The target is an MmcQ/YjbR family DNA-binding protein from Alphaproteobacteria.

Target sequence: MTWDEVVALALALPGATRGTSYGRDAVLVRGKMFVVTGKEPDHIVLRAGLDEVEMLIATDPGCFYQTPHYVGWPAVLARLAAADPERIAVLLERAWAGHASAAQRKARGL

Starting antibody Fv, numbered sequentially along each chain: VH: QVQLQESGPGLVKPSETLSLTCTVSGFSLSNSALHWVRQAPGKGLEWLGVILDESMTRYNTPFTSRLTISVDTSKNQFSLKLSSVTAADTAVYYCARTDEDDRDHWGQGTLVTVSS VL: EIVLTQSPDFQSVTPKEKVTITCRASQSVSNFLHWYQQKPDQSPKLLIKHASTLESGIPSRFSGSGSGTDFTLTINSLEAEDAATYYCQQTYRHPYTFGQGTKLEIK

In silico complex, binder last:
């Protein structure tokens, strides 16, 4: 999976726009990033709740991880080379919904 | 060379907003946990809050209603606003940075006195 | 909130002696426990990160140990310049917290 594929999935969500966050390529909704490129090539940072982060790392440690920098934060890192596009699409929608308006969530059937 | 420098008024009146800026150089804000910590005269260190990657914030529990931490990447600055101050907010205020390799850098601190 | 309790609050020590400072967490912080030194009118300085990793540029007479809830900072052969206040800090869960501090003085 590539960053361009992640961006395409993310931009399909209502009100999602491509931009930058900290000088890294990102997708935002209402001015808040929900996915951004990682420090490593072909890695991403996704917003996710603390319990979801723990579950993702426990069930798919080949794809999902945290560095010490992110411990205690609602964010998970993913290796796109090991990523399942269908699972990433679900996680992107969840990350987007956390920052989307009520109207935007309703337009997506949430 | 990493540097952090606090700036702002040294005297603030009760009930007003304390506003401080930390100017940074020698590192990217994109790979940083940016903290505010204070120390009342003769007291220990008190962690106020953090902003991670310009978007995620956490504040210490007593400050959740009064504290805002924000970043301006175009100026290489991050800031603290603490509303409704009292004499109990008199302290030396430090800005600090932890990078992705857990290297740590502190400003020299600035004394803020809350007095009428 | 995770409370960190240091012991002792104060210690007067002779140069060249071994000094031990403890930090106890109210719940596990794994190895996300750090030690800072603060001299009068100076900013805190990181000594030990993640319980036992010496920060670059810190003398090897400083060491840290422990995990979970019980942590120790050791100074093997105290020097006069080590007179300071020492703080532990946890960064395992928000809010981050500091211990109350341990002041070391030279006899």
């Amino acid at each position: 999976m590539t960053w361009d594929e992640v961006v395409a999935l993310a931009l399909a969500l209502p009100g999602a726009t491509r931009g930058t966050s900290y000088g890294r390529d990102a997708v935002l909704v209402r001015g808040k990033m929900f996915v951004v490129t990682g420090k490593e090539p072909d890695h991403i940072v996704l917003r996710a709740g603390l319990d979801e982060v723990e579950m993702l790392i426990a069930t798919d440690p080949g794809c999902f991880y945290q560095t010490p920098h992110y411990v205690g934060w609602p964010a998970v890192l993913a290796r796109l080379a090991a990523a399942d596009p269908e699972r990433i699409a679900v996680l992107l929608e969840r990350a987007w919904a956390g920052h989307a308006s009520a109207a935007q969530r309703k337009a997506r059937g949430l | 060379q990493v540097q952090l420098q606090e700036s702002g008024p040294g005297l603030v009146k009760p009930s007003e907003t304390l506003s401080l800026t930390c100017t940074v150089s020698g590192f990217s804000l994109s790979n940083s946990a940016l903290h505010w910590v204070r120390q009342a005269p003769g007291k220990g260190l008190e962690w106020l809050g953090v902003i991670l990657d310009e978007s995620m914030t956490r504040y210490n529990t007593p400050f959740t209603s009064r504290l805002t931490i924000s970043v301006d990447t175009s100026k290489n600055q991050f800031s603290l606003k603490l509303s409704s101050v009292t004499a109990a907010d008199t302290a030396v205020y430090y800005c600090a940075r932890t990078d992705e390799d857990d290297r740590d850098h502190w400003g020299q601190g600035t004394l803020v006195t809350v007095s009428s | 909130e995770i409370v960190l309790t240091q012991s002792p609050d104060f210690q007067s020590v002779t140069p060249k002696e071994k000094v031990t400072i403890t930090c106890r967490a109210s719940q596990s912080v794994s190895n996300f426990l750090h030690w800072y030194q603060q001299k009068p009118d100076q900013s805190p300085k990181l000594l030990i990160k993640h319980a036992s990793t010496l920060e670059s540029g810190i003398p090897s007479r400083f060491s840290g140990s422990g995990s979970g809830t019980d942590f120790t900072l050791t100074i093997n052969s105290l020097e006069a310049e080590d007179a300071a206040t020492y703080y532990c800090q946890q960064t395992y869960r928000h809010p981050y917290t500091f211990g109350q501090g341990t002041k070391l003085e030279i006899k």

Every structure and every effect on binding described here is computed rather than measured.

## Trial 1: VH 57 and 58

Q: VH T57 grazes target W73, and VH R58 rests against it. How do T to V at position 57 and R to L at position 58 alter recognition of the target?

A: Predicted recognition worsens, so the starting sequence remains the working design. No reliable pose emerges to show why, and neither substitution can be blamed alone.

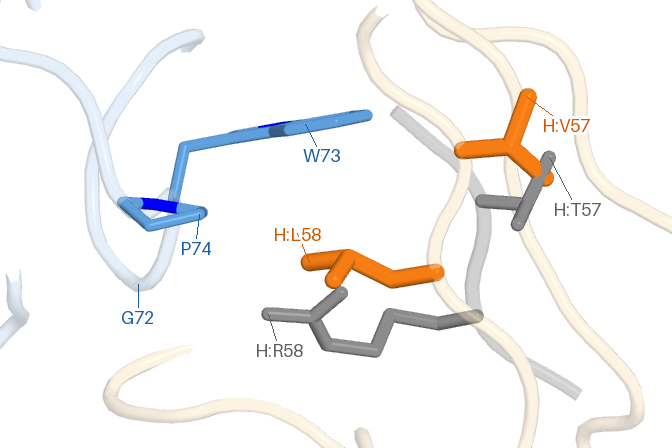
VH T to V at position 57 and R to L at position 58, with old side chains gray, new ones orange, and target G72, W73 and P74 blue. These views use one predicted model apiece and draw its polar contacts as dashes; only those that persist from model to model count as bonds in the text.

## Trial 2: VH 56

Q: VH M56 lies against target R47, W73 and P74. Suppose M to Y at position 56 is introduced. What happens to binding?

A: It is predicted to weaken. The variant cannot be placed with confidence, but a rigid ring may fit here less well than flexible methionine.

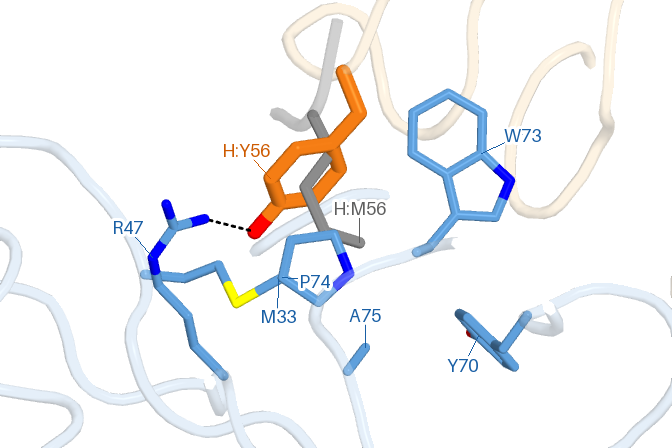
VH M to Y at position 56, with target R47, W73 and P74.

## Trial 3: VH 53

Q: VH D53 hydrogen-bonds to target H69 and Y70, and meets target Y22 through packing and a backbone hydrogen bond. With D to P at position 53, would you call the binder stronger or weaker?

A: Far weaker, by prediction, and its pose is uncertain. Proline restricts the backbone and lacks an amide hydrogen, which may distort this loop.

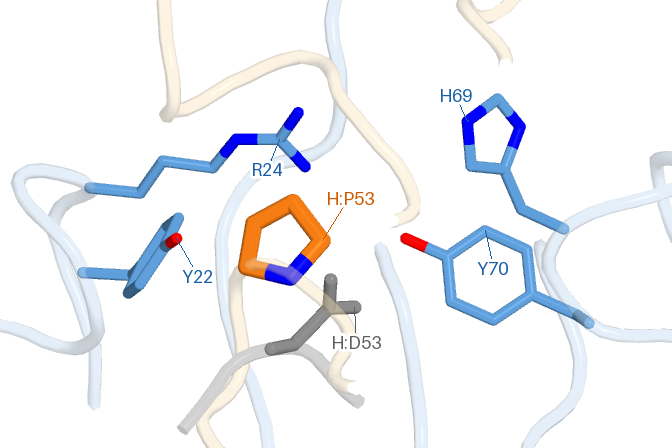
VH D to P at position 53, with target Y22, H69 and Y70.

## Trial 4: VH 53 and 54

Q: Like VH D53, VH E54 touches target Y22 and bonds to it through the backbone. Would D to G at position 53 with E to H at position 54 compromise the binder's hold?

A: Yes, the predicted hold is far poorer, with no dependable pose. Glycine may loosen the loop, though histidine could also be responsible.

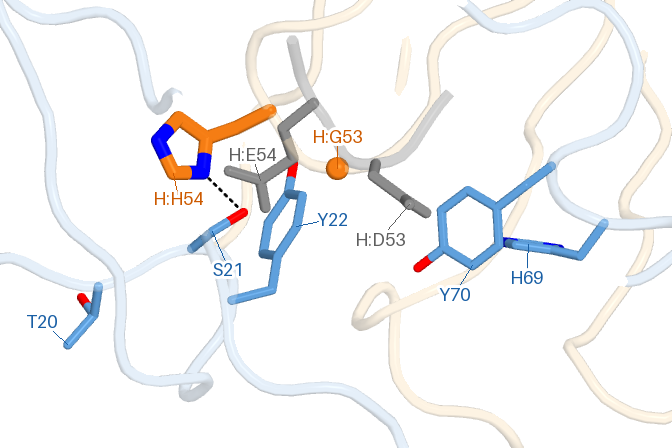
VH D to G at position 53 and E to H at position 54, with target Y22, H69 and Y70.

## Trial 5: VH 33

Q: VH A33 only brushes target H69. Which better describes the variant with A to L at position 33: stronger than the working design, or weaker?

A: A stronger predicted binder, and it becomes the working design. VH L33 reaches target H69 and W73, probably filling space that alanine leaves empty. VH N31 gains a backbone hydrogen bond to target H69 and VH D53 a salt bridge to target R47, while VL H94 loses its bond to target G72.

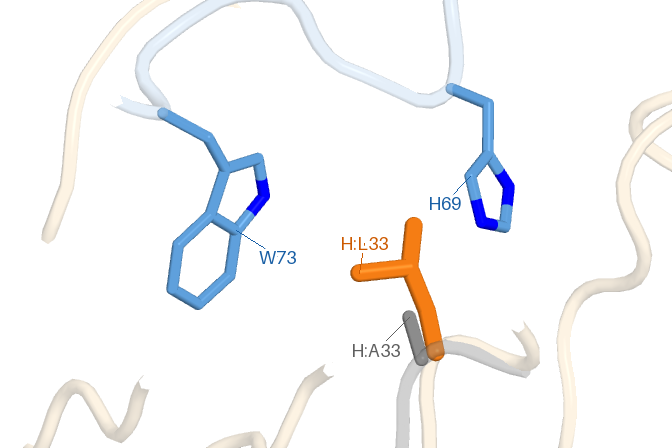
VH A to L at position 33, with target H69 and W73.

## Trial 6: VH 33 and 100

Q: VH L33 contacts target H69 and W73, while VH E100 forms a salt bridge with target R24 and touches K39 and H69. How do L to Y at position 33 and E to I at position 100 alter recognition?

A: Modelled recognition worsens greatly, and no trustworthy pose results. Tyrosine may be too bulky and isoleucine cannot form a salt bridge, but their effects are not separated.

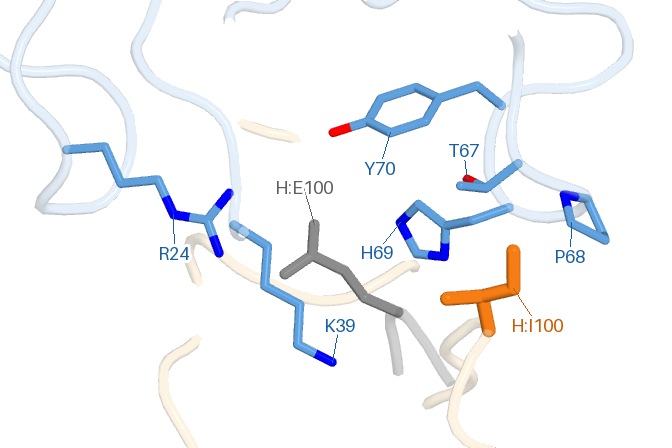
VH E to I at position 100, laid onto the earlier design's pose, with target R24, K39 and H69.

## Trial 7: VH 33 and 101

Q: VH L33 sits against target H69 and W73, and VH D101 forms a salt bridge with target K39. Suppose L to A at position 33 and D to Y at position 101 are introduced. What happens to binding?

A: It is expected to weaken. The alanine scarcely reaches target H69, and the tyrosine only skims target K39. Lost packing and lost charge pairing may both contribute, even though VH E100 picks up a salt bridge to target K39.

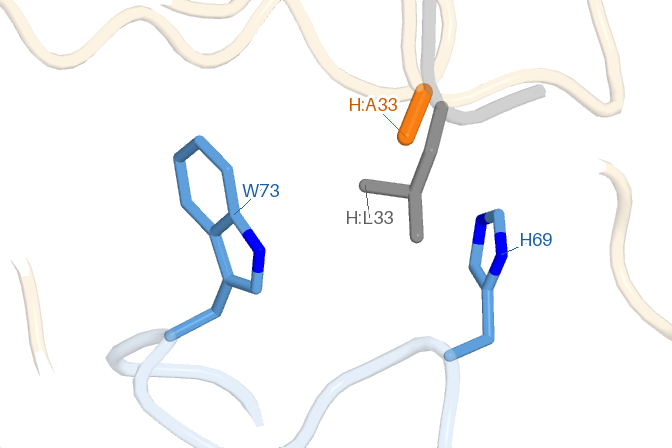
VH L to A at position 33, with target H69 and W73.

## Trial 8: VH 33

Q: With L to T at position 33 alone, replacing the VH leucine that meets target H69 and W73, would you call the binder stronger or weaker?

A: Weaker, as computed. Threonine hydrogen-bonds to target H69 but does not pack against W73, and VH N31 and D99 lose their backbone bonds to target H69. Leucine's nonpolar bulk seems worth more than the new polar contact.

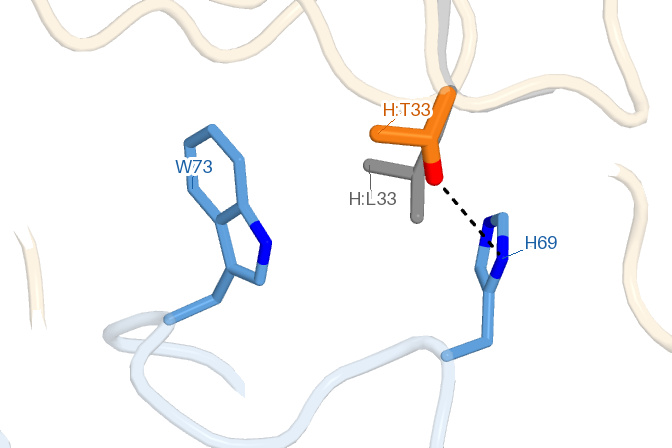
VH L to T at position 33, with target H69 and W73.

## Trial 9: VH 53 and VL 96

Q: VH D53 contacts target Y22 and pairs with target R47, while VL Y96 grazes target V71 and W73. Would D to L at position 53 of VH with Y to Q at position 96 of VL compromise the hold?

A: Unlikely; the predicted hold tightens, and both substitutions join the working design. VH L53 settles against target M33, and VL Q96 makes no lasting contact. VH L29 and V71 now meet target Y22, and VH S30 meets target R24. The nonpolar leucine and methionine pairing plausibly helps, but neither substitution is tested alone.

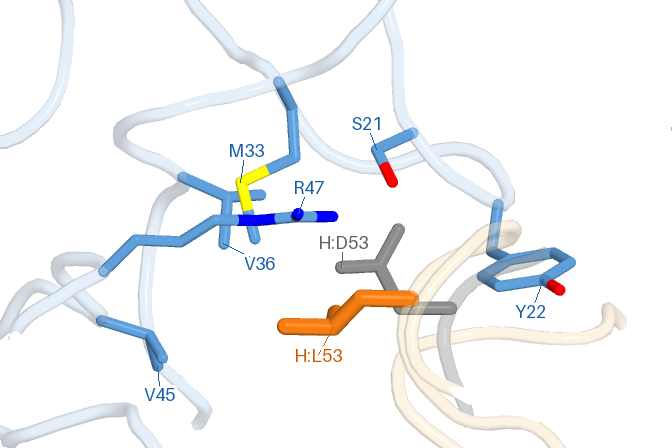
VH D to L at position 53, with target Y22, M33 and R47.

## Trial 10: VH 53 and 100

Q: VH L53 touches target M33, and VH E100 engages target R24, K39, H69 and Y70. Which better describes the variant with L to D at position 53 and E to I at position 100: stronger or weaker?

A: A far weaker predicted binder, without a reliable pose. Both variants with VH I100 fare badly, suggesting that the glutamate matters, although each also gives up a leucine.

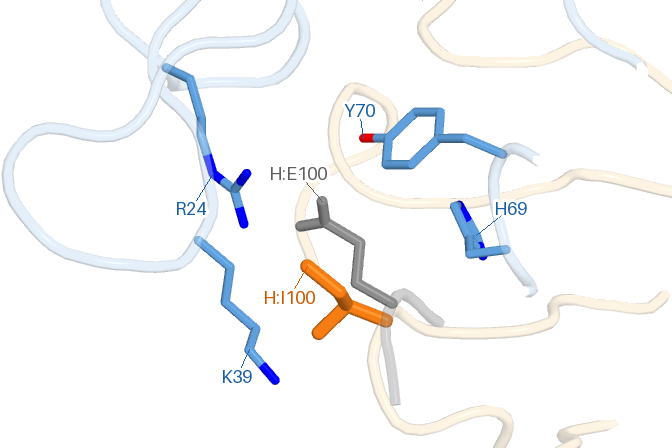
VH E to I at position 100, laid onto the earlier design's pose, with target R24, K39, H69 and Y70.

## Trial 11: VH 31 and 33

Q: VH N31 hydrogen-bonds to target Y70 and, by its backbone, to H69; VH L33 lies on target H69 and W73. How do N to G at position 31 and L to A at position 33 alter recognition?

A: Predicted recognition worsens. Glycine keeps only the backbone bond, and alanine hardly reaches target H69. The lost leucine is the likelier cause, given trials 5 and 8.

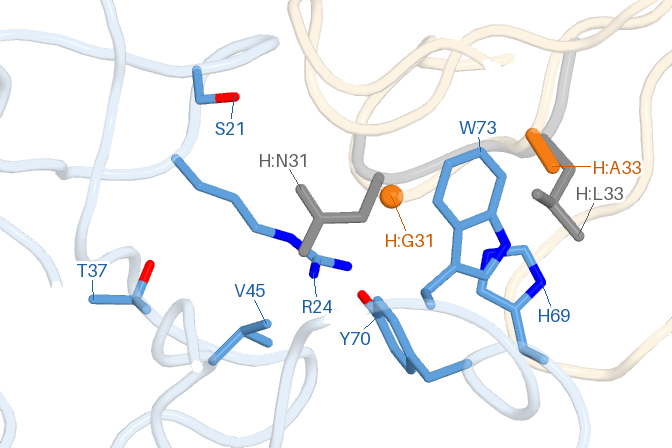
VH N to G at position 31 and L to A at position 33, with target H69, Y70 and W73.

## Trial 12: VH 31 and 55

Q: VH N31 hydrogen-bonds to target H69 and Y70, and VH S55 to target R47. Suppose N to G at position 31 comes with S to D at position 55. What happens to binding?

A: It is predicted to improve, and both substitutions enter the working design. VH D55 forms a salt bridge with target R47, VH G31 keeps the backbone bond to target H69, and VH E100 gains packing against target Y70. Charge pairing is a plausible reason, though glycine's share is unknown.

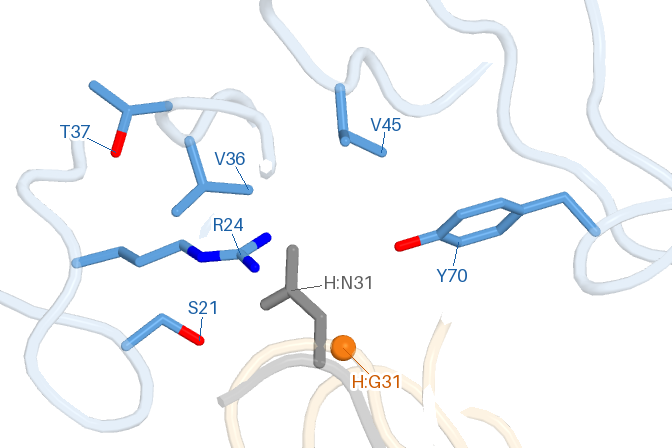
VH N to G at position 31, with target S21, R24 and Y70.

## Trial 13: VH 56 and 58

Q: VH M56 spans target R47, W73 and P74, and VH R58 leans on target W73. With M to F at position 56 and R to K at position 58, would you call the binder stronger or weaker?

A: Much weaker, by prediction. Both new residues keep those contacts, and lysine adds a hydrogen bond to the backbone of target G72, so the contacts do not explain the drop. As in trial 2, a ring may be unsuitable at VH 56.

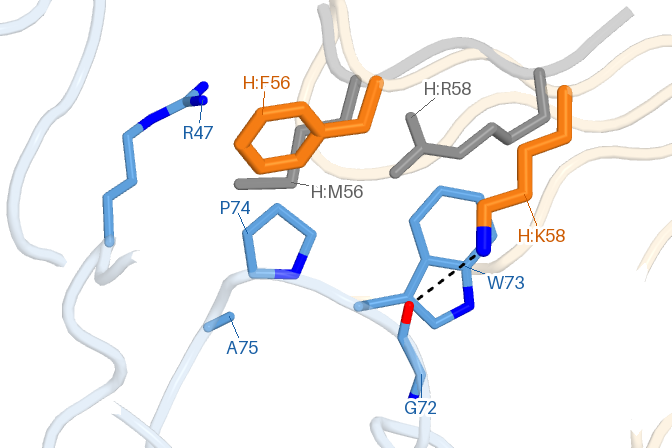
VH M to F at position 56 and R to K at position 58, with target R47, G72, W73 and P74.

## Trial 14: VH 100

Q: VH E100 pairs with target R24, hydrogen-bonds to Y70, and lies against K39, H69 and Y70. Would E to D at position 100 compromise the hold?

A: Yes, the modelled hold suffers severely. Aspartate keeps the salt bridge and still touches target K39, but loses H69 and Y70. Charge alone appears insufficient without the reach of glutamate's extra methylene.

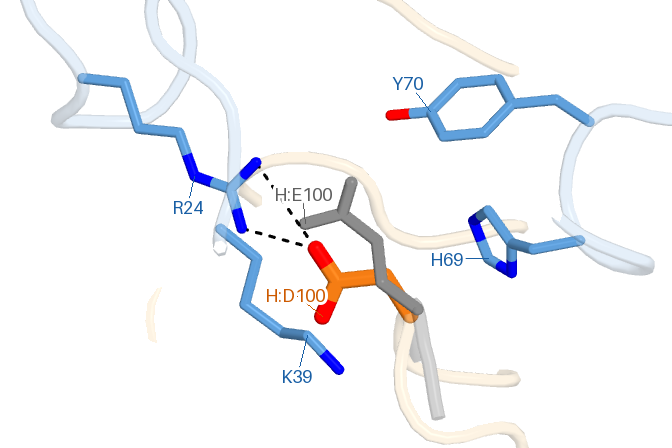
VH E to D at position 100, with target R24, K39, H69 and Y70.

## Trial 15: VH 29

Q: VH L29 rests on target Y22. Which better describes the variant with L to V at position 29: stronger than the working design, or weaker?

A: A far weaker binder, as computed. Valine still touches target Y22, but packing is lost between VH S30 and target R24, and between VH M56 and target R47. The shorter side chain may change how the loops sit.

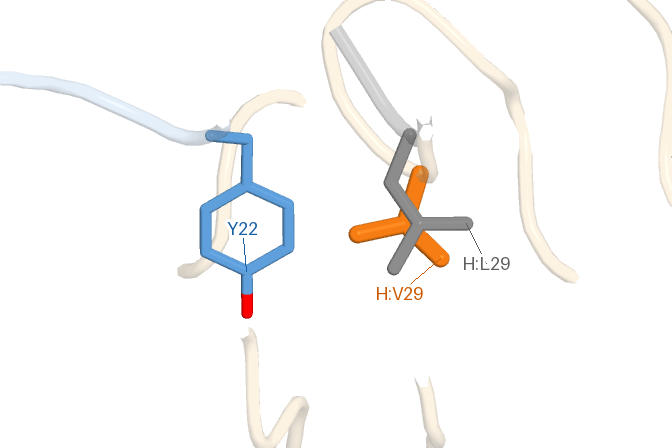
VH L to V at position 29, with target Y22.

## Trial 16: VH 55

Q: VH D55 forms a salt bridge with target R47. How does D to E at position 55 alter recognition?

A: Recognition is predicted to worsen. Glutamate keeps the bridge and adds packing against target K32 and R47, yet hydrogen bonds from VH L53 to target R47 and from VH E54 to target S21 disappear. The extra length may displace its neighbours.

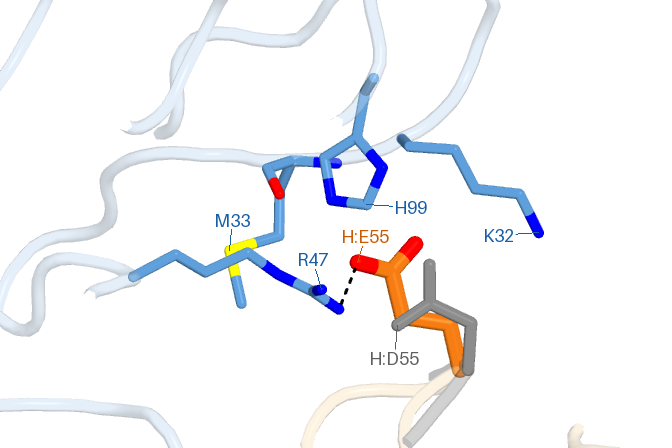
VH D to E at position 55, with target K32 and R47.

## Trial 17: VH 102

Q: VH D102 only skims target P68 and H69. Suppose D to M at position 102 is introduced. What happens to binding?

A: It is expected to weaken sharply. Methionine packs against target H69, but VH D101 loses packing with target K39, and VH L53 its backbone bond to target R47. Aspartate may support the loop's shape, though the contacts leave the size of the drop unexplained.

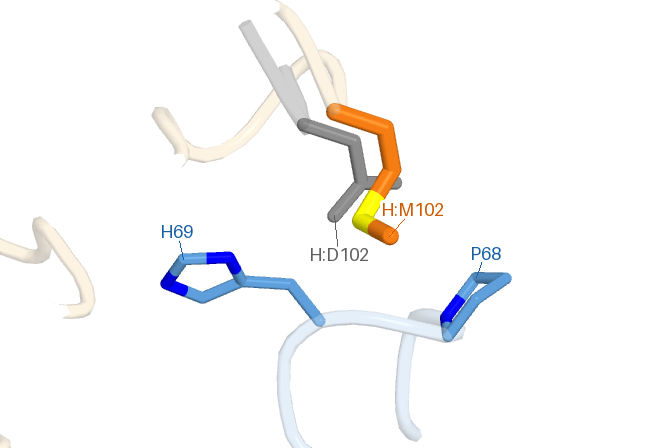
VH D to M at position 102, with target P68 and H69.

## Trial 18: VH 30

Q: VH S30 hydrogen-bonds to the backbone of target Y22 and touches target R24. Would S to G at position 30 compromise the hold?

A: Unlikely; the predicted hold stays about the same, and the working design keeps serine. Glycine only grazes both residues, suggesting that serine's contacts add little overall.

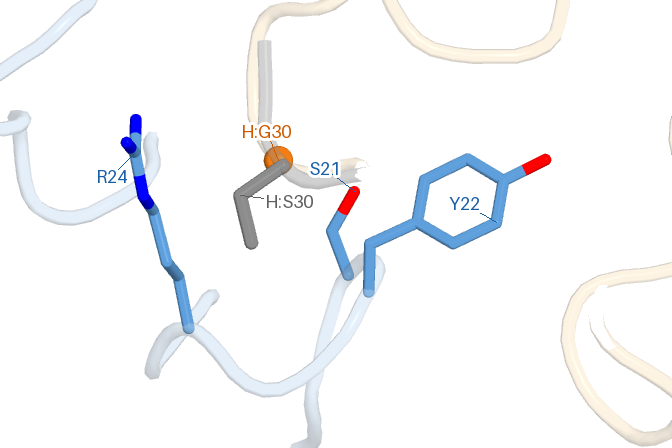
VH S to G at position 30, with target S21, Y22 and R24.

## What the predictions favor

The best design comes from trial 12 and is predicted to bind far better than the start, with a confidently modelled interface. Its new residues are VH G31, L33, L53 and D55, and VL Q96.

Final design: VH: QVQLQESGPGLVKPSETLSLTCTVSGFSLSGSLLHWVRQAPGKGLEWLGVILLEDMTRYNTPFTSRLTISVDTSKNQFSLKLSSVTAADTAVYYCARTDEDDRDHWGQGTLVTVSS VL: EIVLTQSPDFQSVTPKEKVTITCRASQSVSNFLHWYQQKPDQSPKLLIKHASTLESGIPSRFSGSGSGTDFTLTINSLEAEDAATYYCQQTYRHPQTFGQGTKLEIK

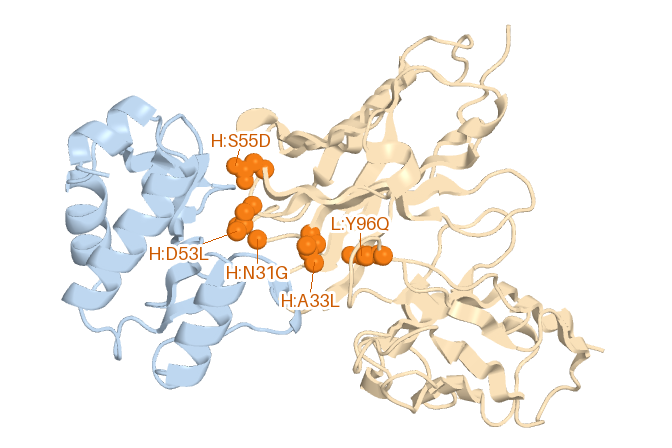
The whole final complex, with the target pale blue, the binder pale orange, and side chains that differ from the start as orange spheres.

VH carries most of the interface, and the predictions favor nonpolar side chains without rings at several of its positions: L33 against target H69 and W73, L29 against target Y22, L53 against target M33, and M56 across target R47, W73 and P74. Of the retained substitutions, only VH L33 shows its benefit in isolation.

They also favor acids of matching length opposite the target's basic residues: the longer VH E100 to reach target R24, H69 and Y70 together, and the shorter VH D55 for target R47. VH D101, paired with target K39, and its neighbour D102 appear worth keeping, while VH 30 and 31 can accept glycine.

In VH, the predictions argue against smaller residues at 29 and 33, rings at 56, proline at 53, methionine at 102, and exchanging one acid for the other at 55 or 100, even when the salt bridge survives.